User: The target is an IDEAL domain-containing protein from Domibacillus, possibly just one domain of it.

Target sequence: MIEYKNLSLHLSKDQLKSIVHDLAQQHYLIFWGFDRGTMILNIYHAAANNQFAFVRHRSTMELIYAKIVDDDVLIRLNRTIQFTDQAVQHEKKKTALSKEVRYKELDYYLSELHDYMKQGDMEKIAETKAILASLTTDAS

Starting minibinder: EYEEIAIIASENGLLFEDDDDFDEEGAIDLARRKPELYVDGVRQLLEVADHFGFSPAMLETLAEIGRVVADDSLSPAEQVDRIFDILEAYRRRQ

Folding the sequences together gives this model.
Amino acid sequence: MIEYKNLSLHLSKDQLKSIVHDLAQQHYLIFWGFDRGTMILNIYHAAANNQFAFVRHRSTMELIYAKIVDDDVLIRLNRTIQFTDQAVQHEKKKTALSKEVRYKELDYYLSELHDYMKQGDMEKIAETKAILASLTTDAS
Amino acid sequence: EYEEIAIIASENGLLFEDDDDFDEEGAIDLARRKPELYVDGVRQLLEVADHFGFSPAMLETLAEIGRVVADDSLSPAEQVDRIFDILEAYRRRQ
């Protein structure tokens, strides 16, 4: 069983239609509805339910939640939208963005440290070194 | 987990046809365009409802819906209208 929370994977409406039609041909029972504007898609087989939640946008459906208990559902999802690759890339982008923000802060304070060293401002040098030390510690 | 579903669809007959079918109003219109298929989907859900972990309030609502789909005096279009009235009443109680 695989469960993804807080996804942000965008599908075209044609992609979603394709996934649903493929699963219907494999004799899954498909139930769908709405919970406070969120579309809930249930794909049921053999007393097990696979559940997806989408936020509707003008031209796309944003997948925000997935609970997958059937490997066949996962395989068919991946044929159409490469779900596993996109979920992995989504996590990598979140990690890379966090690292990029930290690198930008490092660059800023390294530049300031350089200026304070030219000025001979010992108090600012010490303060800036402490900030840099905290930024090089993994806080994630 | 997300709370219970207000609109129910089944395989093969009540699949997304238009881009508007992805919102609640469009899905309601789809069910009214194809009421026989919607009612068949509801019957399928009712056969497996005990596998979904529905709340007692939703199970009572499904029992009301079950009586509507079993009523041979109603046309499929009338059954759809009654089911949506039942679901709206359920939502107001939540």
């Amino acid at each position: 069983m695989i469960e993804y929370k807080n996804l942000s994977l965008h599908l075209s409406k044609d992609q979603l239609k394709s996934i649903v039609h493929d699963l219907a041909q494999q004799h899954y029972l498909i139930f769908w509805g709405f919970d406070r504007g969120t579309m809930i898609l249930n794909i049921y087989h053999a007393a097990a339910n696979n559940q997806f939640a989408f936020v509707r946008h003008r031209s796309t459906m944003e997948l925000i939640y997935a609970k997958i208990v059937d490997d066949d559902v996962l395989i068919r999802l991946n044929r159409t939208i490469q779900f596993t690759d996109q979920a992995v890339q989504h996590e990598k982008k979140k990690t890379a963005l966090s690292k990029e923000v930290r690198y930008k802060e490092l660059d800023y304070y390294l530049s300031e440290l350089h200026d304070y060293m030219k000025q001979g401002d010992m108090e600012k040098i010490a303060e800036t070194k402490a900030i840099l030390a905290s930024l090089t510690t993994d806080a994630s | 987990e997300y709370e219970e579903i207000a609109i129910i669809a089944s395989e093969n007959g009540l699949l997304f046809e238009d881009d508007d079918d992805f919102d609640e109003e469009g899905a309601i219109d789809l069910a009214r365009r194809k009421p026989e298929l919607y009612v068949d989907g509801v019957r399928q859900l009712l056969e497996v409802a005990d596998h979904f972990g529905f709340s007692p309030a939703m199970l009572e609502t499904l029992a009301e819906i079950g009586r509507v789909v079993a009523d041979d005096s109603l046309s499929p279009a009338e059954q759809v209208d009654r089911i949506f009235d039942i679901l709206e009443a359920y939502r107001r109680r939540q």

Model: All structures and binding effects here are computed predictions, not experimental findings.

User: The first candidate changes the binder's E to G at position 11, a loop site grazing target Y28, L29 and I30. What does that do to binding?

Model: It enhances predicted binding. G11 forms a backbone hydrogen bond with target I30, and binder L14 gains one to target W32. Glycine's flexibility may let the loop settle closer. This becomes the parent sequence.

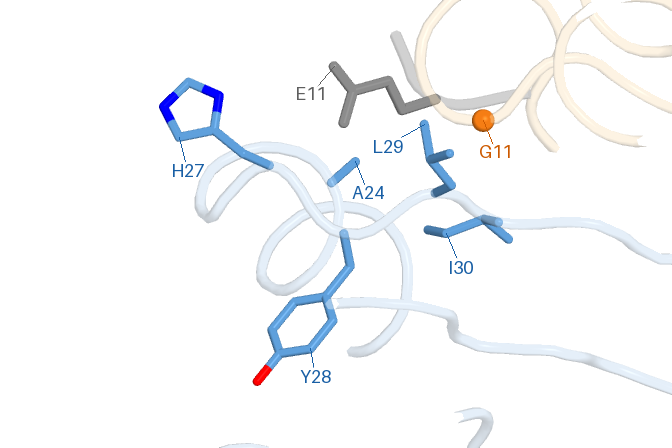
E to G at position 11 near target Y28, L29 and I30, with the old side chain gray, the new orange and target residues blue. These views use one predicted model apiece and draw its polar contacts as dashes; the text follows the consensus of the predictions, so the two can differ.

User: Next come three loop mutations: E to S at position 1, A to F at 6, and F to L at 22. E1 and A6 only brush the target, while F22 rests on target K13, L16, K17 and M61. Is this an upgrade?

Model: Yes, a predicted upgrade, and the new parent sequence. S1 has no steady contact, F6 adds packing and a backbone hydrogen bond with target F34, and L22 nestles against target K13, M39 and M61. Either hydrophobic fit could help, but neither is tested alone.

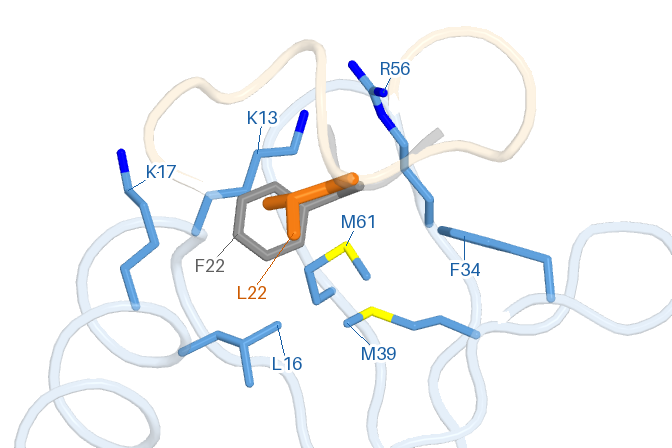
F to L at position 22, near target K13, M39 and M61.

User: How does L to Y at position 14, a loop site skimming target W32, alter recognition?

Model: Predicted recognition is essentially unchanged, so the parent sequence stays. Y14 also just skims target W32, suggesting the larger ring finds little to grip.

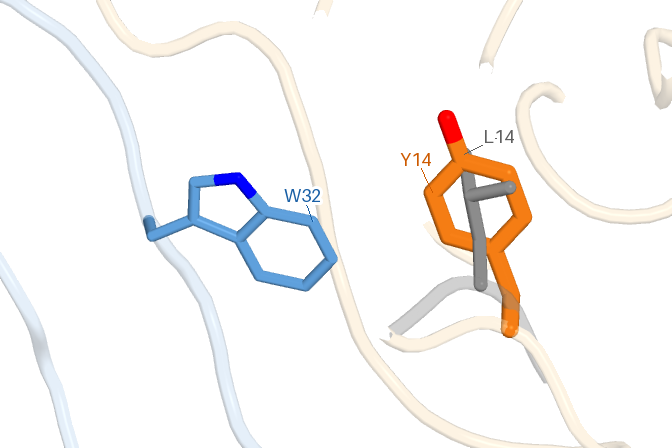
L to Y at position 14, beside target W32.

User: Take Y to H at position 2, L to E at 22, and F to Y at 52. Y2 contacts target I40, Q51, A53 and Y65; L22 meets target K13, M39 and M61; F52, in the second helix, covers target F31, N42, Y44 and N49. How does this stack up?

Model: Far behind the parent sequence in predicted binding. H2 makes only faint contacts, E22 forms a salt bridge with target K13 but leaves M39, and Y52 keeps the same partners. Lost hydrophobic packing may be responsible.

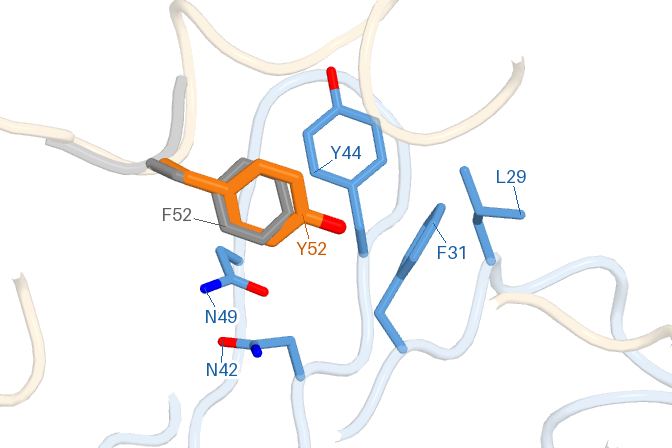
F to Y at position 52, near target F31, Y44 and N49.

User: Explain what L to E at position 22 does alone, at that patch of target K13, M39 and M61.

Model: It severely impairs predicted binding. E22 makes only glancing contacts, the binder shifts, and its Y2 leaves target A53 and Y65. A carboxylate probably cannot replace leucine against two nonpolar methionines.

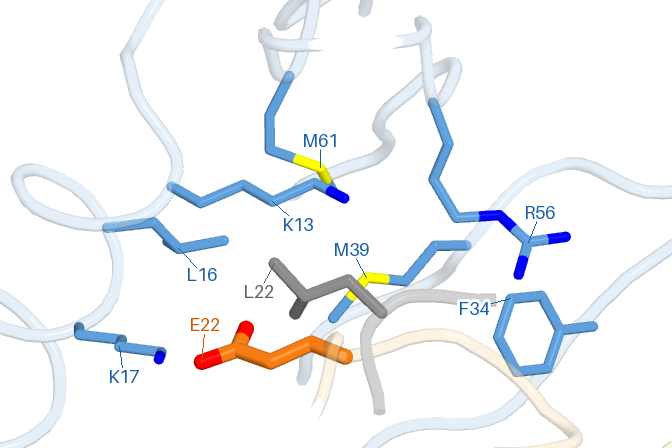
L to E at position 22, near target K13, M39 and M61.

User: Is E to W at position 17, a loop site lightly touching target K17, an upgrade?

Model: No, a large predicted downgrade. W17 lies against target L16, W32 and M39, with a backbone hydrogen bond to K17, but binder F16 loses target K17, V20 and W32. The bulky indole seems to displace its neighbour.

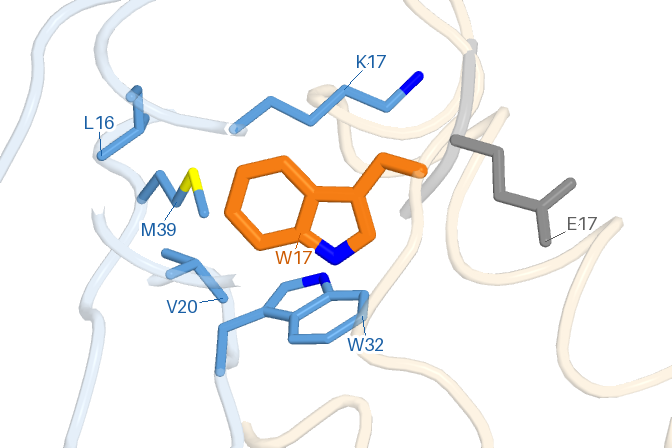
E to W at position 17, near target L16, W32 and M39.

User: How does recognition change with I to S at position 7, E to P at 17, and F to Y at 52? Loop residues I7 and E17 graze target W32 and K17 respectively, and F52 covers the target's F31 and Y44 patch.

Model: Predicted recognition worsens greatly. S7 touches only lightly, P17 meets target W32 and hydrogen-bonds through its backbone to K17, and Y52 loses target N42. These modest changes don't explain so large a drop.

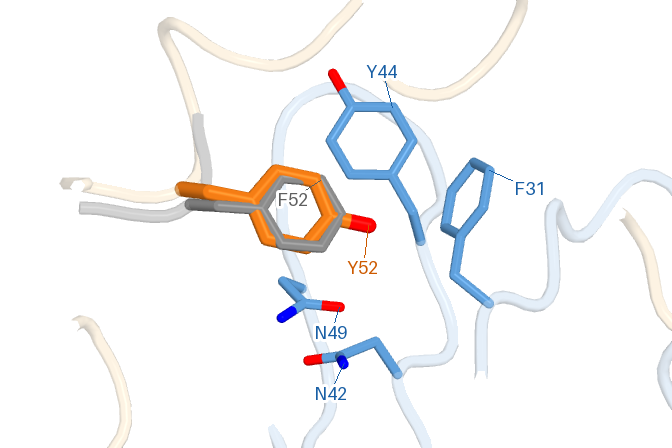
F to Y at position 52, near target F31, N42 and Y44.

User: Consider Y to F at position 2, E to H at 17, and L to E at 45. Y2 contacts target I40, Q51, A53 and Y65, E17 brushes target K17, and helical L45 leans on target F31. How does this compare?

Model: It is predicted to fall far behind. F2 keeps the packing but loses the hydrogen bond to target Q51, H17 has no stable contact, and E45 still meets target F31. Charge against that ring may be costly, though its share is unknown.

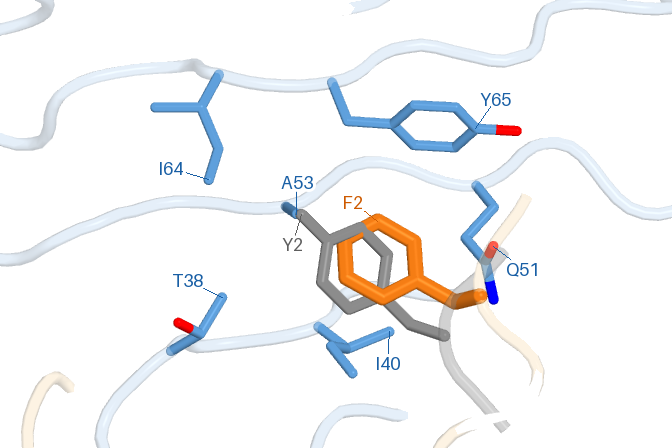
Y to F at position 2, near target I40, Q51 and Y65.

User: In the binder's second helix, V48 touches target F31 and Y44. What does V to A at position 48 do?

Model: It leaves predicted binding about the same and isn't kept. A48 retains only target Y44, while binder Q44 picks up target L29, perhaps compensating.

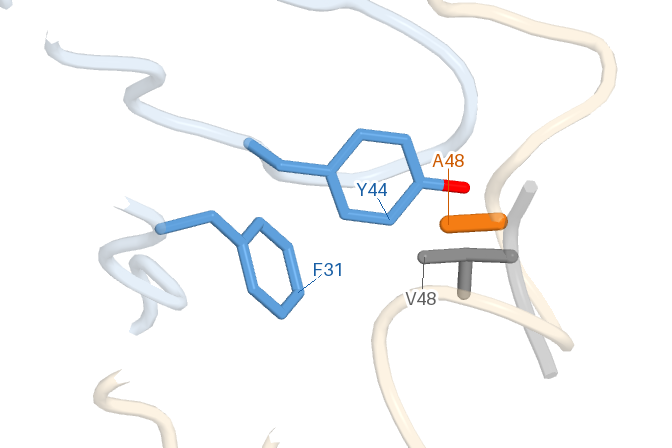
V to A at position 48, beside target F31 and Y44.

User: Now the loop gets E to F at position 4, F to A at 6, and F to P at 16. E4 pairs with target R36 but sits near like-charged D35; F6 lies on target F34; F16 contacts target L16, K17, V20, W32 and M39. Is that an upgrade?

Model: Yes, a predicted upgrade, and it becomes the parent sequence. F4 makes little contact, A6 keeps the backbone bond to target F34, and P16 retains target V20 and W32 while adding a backbone hydrogen bond to H21. Relieved repulsion or a stiffer loop could contribute, but the effects aren't separated.

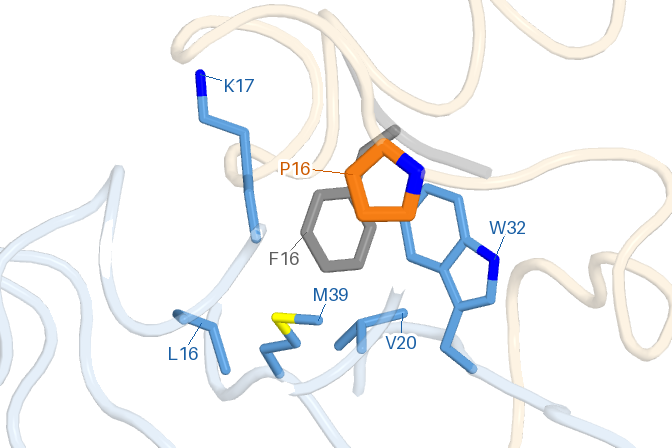
F to P at position 16, near target V20 and W32.

User: How do F to I at position 4, D to I at 20, and F to Y at 52 alter recognition? F4 skims target F34 and I40, loop residue D20 salt-bridges target R56, and F52 covers target F31, N42, Y44 and N49.

Model: Modelled recognition worsens sharply. The binder shifts, I4 remains loosely engaged, I20 trades the salt bridge for target H21, and Y52 loses target N42 and Y44. Either loss could matter.

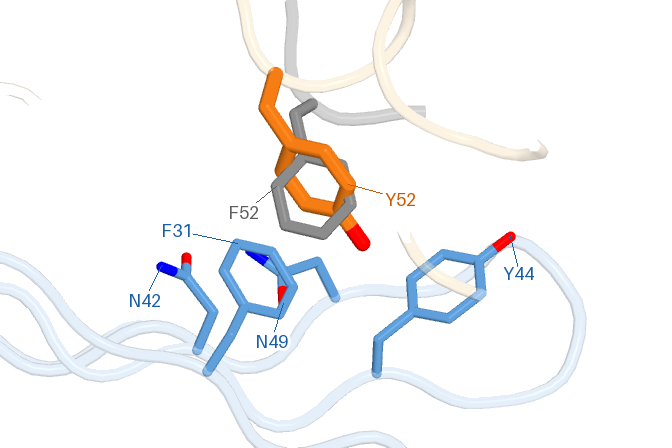
F to Y at position 52, with target F31, N42, Y44 and N49.

User: Where does a candidate with I to L at position 7, N to S at 12, and D to L at 18 stand? These loop residues only brush the target, around W32, I30 and K17 respectively.

Model: Behind the parent sequence, as modelled. L7 stays peripheral, S12 loses contact, and L18 reaches target W32. Binder A9 and L14 lose their hold on that tryptophan, suggesting an unhelpful loop rearrangement.

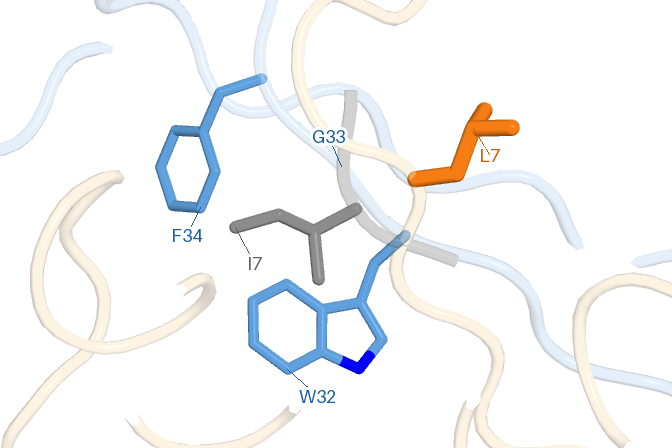
I to L at position 7, near target W32, G33 and F34.

User: Explain the effect of L to F at position 14, L to E at 22, and E to R at 24. L14's backbone bonds to target W32, L22 occupies the methionine patch, and E24, in the first helix, contacts target F34 and G37.

Model: They greatly impair predicted binding. The binder moves, and all three positions lose steady contact. Glutamate at 22 is damaging alone in an earlier parent sequence, so it plausibly contributes.

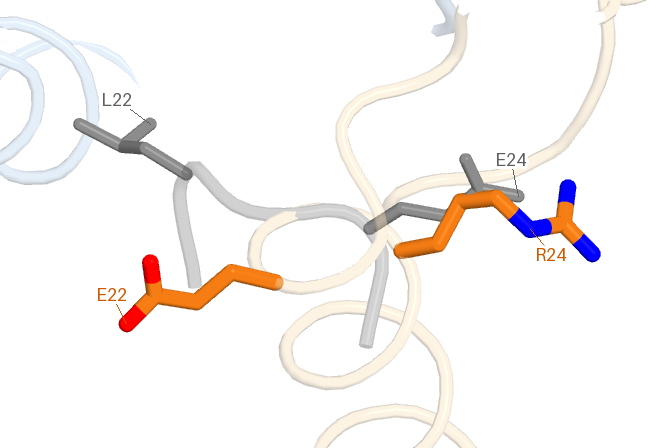
L to E at position 22 and E to R at 24, with the old binder overlaid on the new pose.

User: Is V to L at position 48, against target F31 and Y44, an upgrade?

Model: No, it's a predicted sideways move, and the parent sequence stands. L48 touches both rings. With alanine also tolerated, size seems to matter little here.

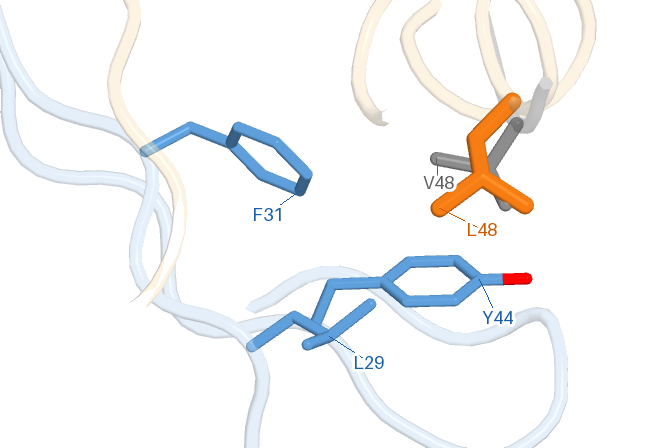
V to L at position 48, near target F31 and Y44.

User: What happens to recognition with I to V at position 7, P to V at 16, and Q to E at 44? I7 grazes target W32 and G33, P16 contacts target V20, H21 and W32, and helical Q44 rests on target F31.

Model: Predicted recognition becomes much worse. In a shifted pose, V7 meets target F31, E44 moves to target L29, and V16 keeps only the bond to target H21. Losing proline's rigidity is one possible cause.

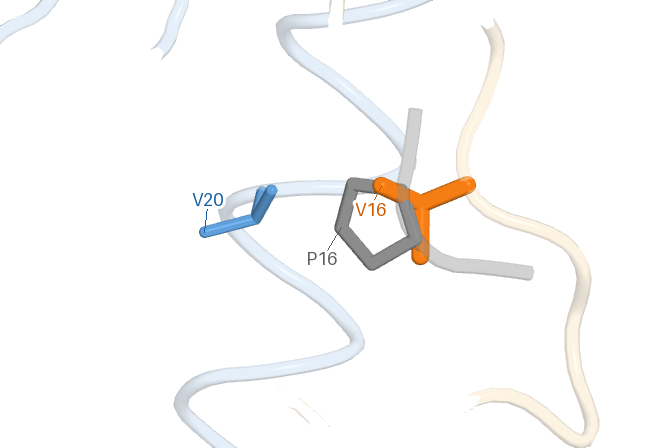
P to V at position 16 near target V20, with the old binder overlaid on the new pose.

User: How do L to F at position 15, D to N at 23, and E to D at 24 stack up? In the loop, L15 touches target H21, A24 and I30, and D23 touches target R56; E24 contacts target F34 and G37.

Model: Behind in predicted binding. N23 and D24 keep those partners, but F15 moves to target K17, V20, W32 and M39, while binder P16 loses target V20 and H21. The ring may crowd its neighbour.

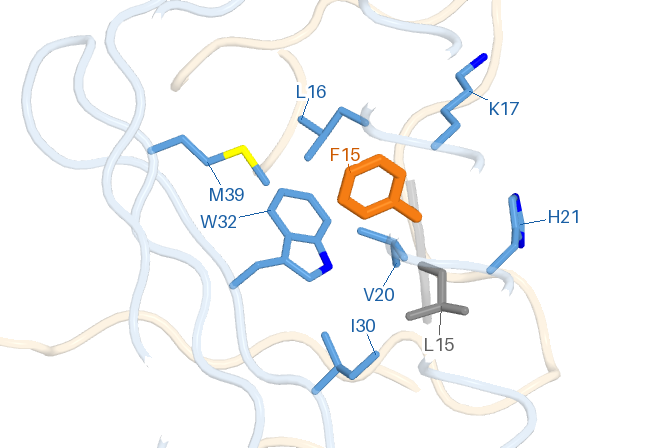
L to F at position 15, near target V20, H21 and W32.

User: What do A to L at position 6, I to V at 8, and E to R at 17 do? A6 and E17 make backbone bonds to target F34 and K17 respectively, and I8 skims target F31 and W32.

Model: They leave predicted binding roughly unchanged and aren't kept. Both bonds persist, V8 adds packing and a backbone bond with target W32, and R17 reaches target H21. Why the extra contacts bring no gain is unclear.

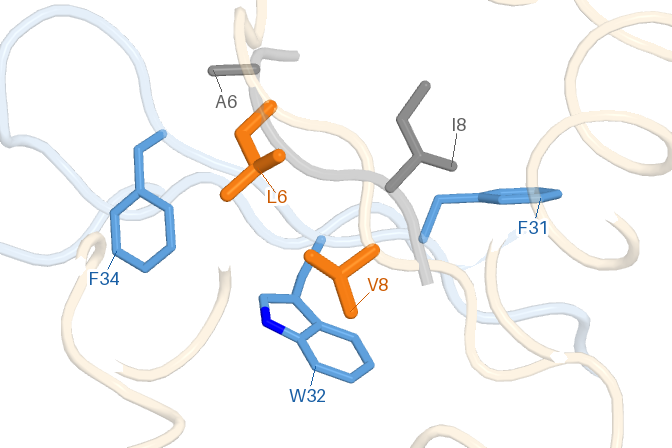
I to V at position 8 and A to L at 6, near target F31, W32 and F34.

User: Which candidate ranks highest, and what does this target want?

Model: The one carrying S1, F4, G11, P16 and L22, with position 6 back to alanine. Its predicted binding is far better than the starting design's, and its interface is confidently modelled.

Final sequence: SYEFIAIIASGNGLLPEDDDDLDEEGAIDLARRKPELYVDGVRQLLEVADHFGFSPAMLETLAEIGRVVADDSLSPAEQVDRIFDILEAYRRRQ

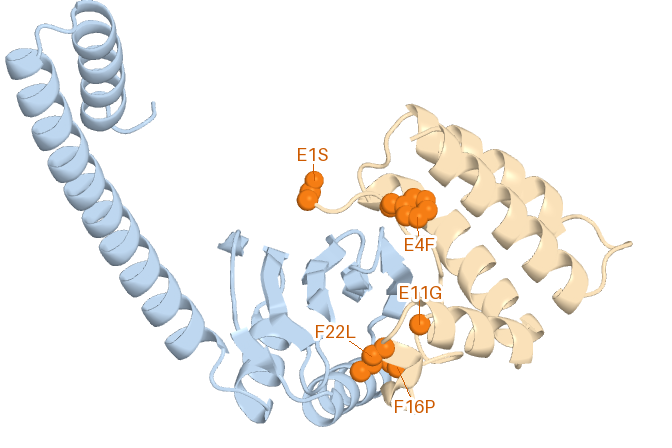
The final complex, with the target pale blue, the binder pale orange and side chains differing from the start as orange spheres.

The predictions favor a loop whose backbone hydrogen-bonds to target I30, W32 and F34, with glycine at binder position 11. They favor leucine at 22 against target M39 and M61 and, on evidence from combined mutations, tyrosine at 2, leucine at 15, proline at 16, and nonpolar L45 and F52 against target F31. Binder position 48 accepts alanine, valine or leucine.

They disfavor glutamate at 22 and tryptophan at 17. Tyrosine at 52 is also suspect, since every candidate carrying it ranks far lower, although it never appears alone.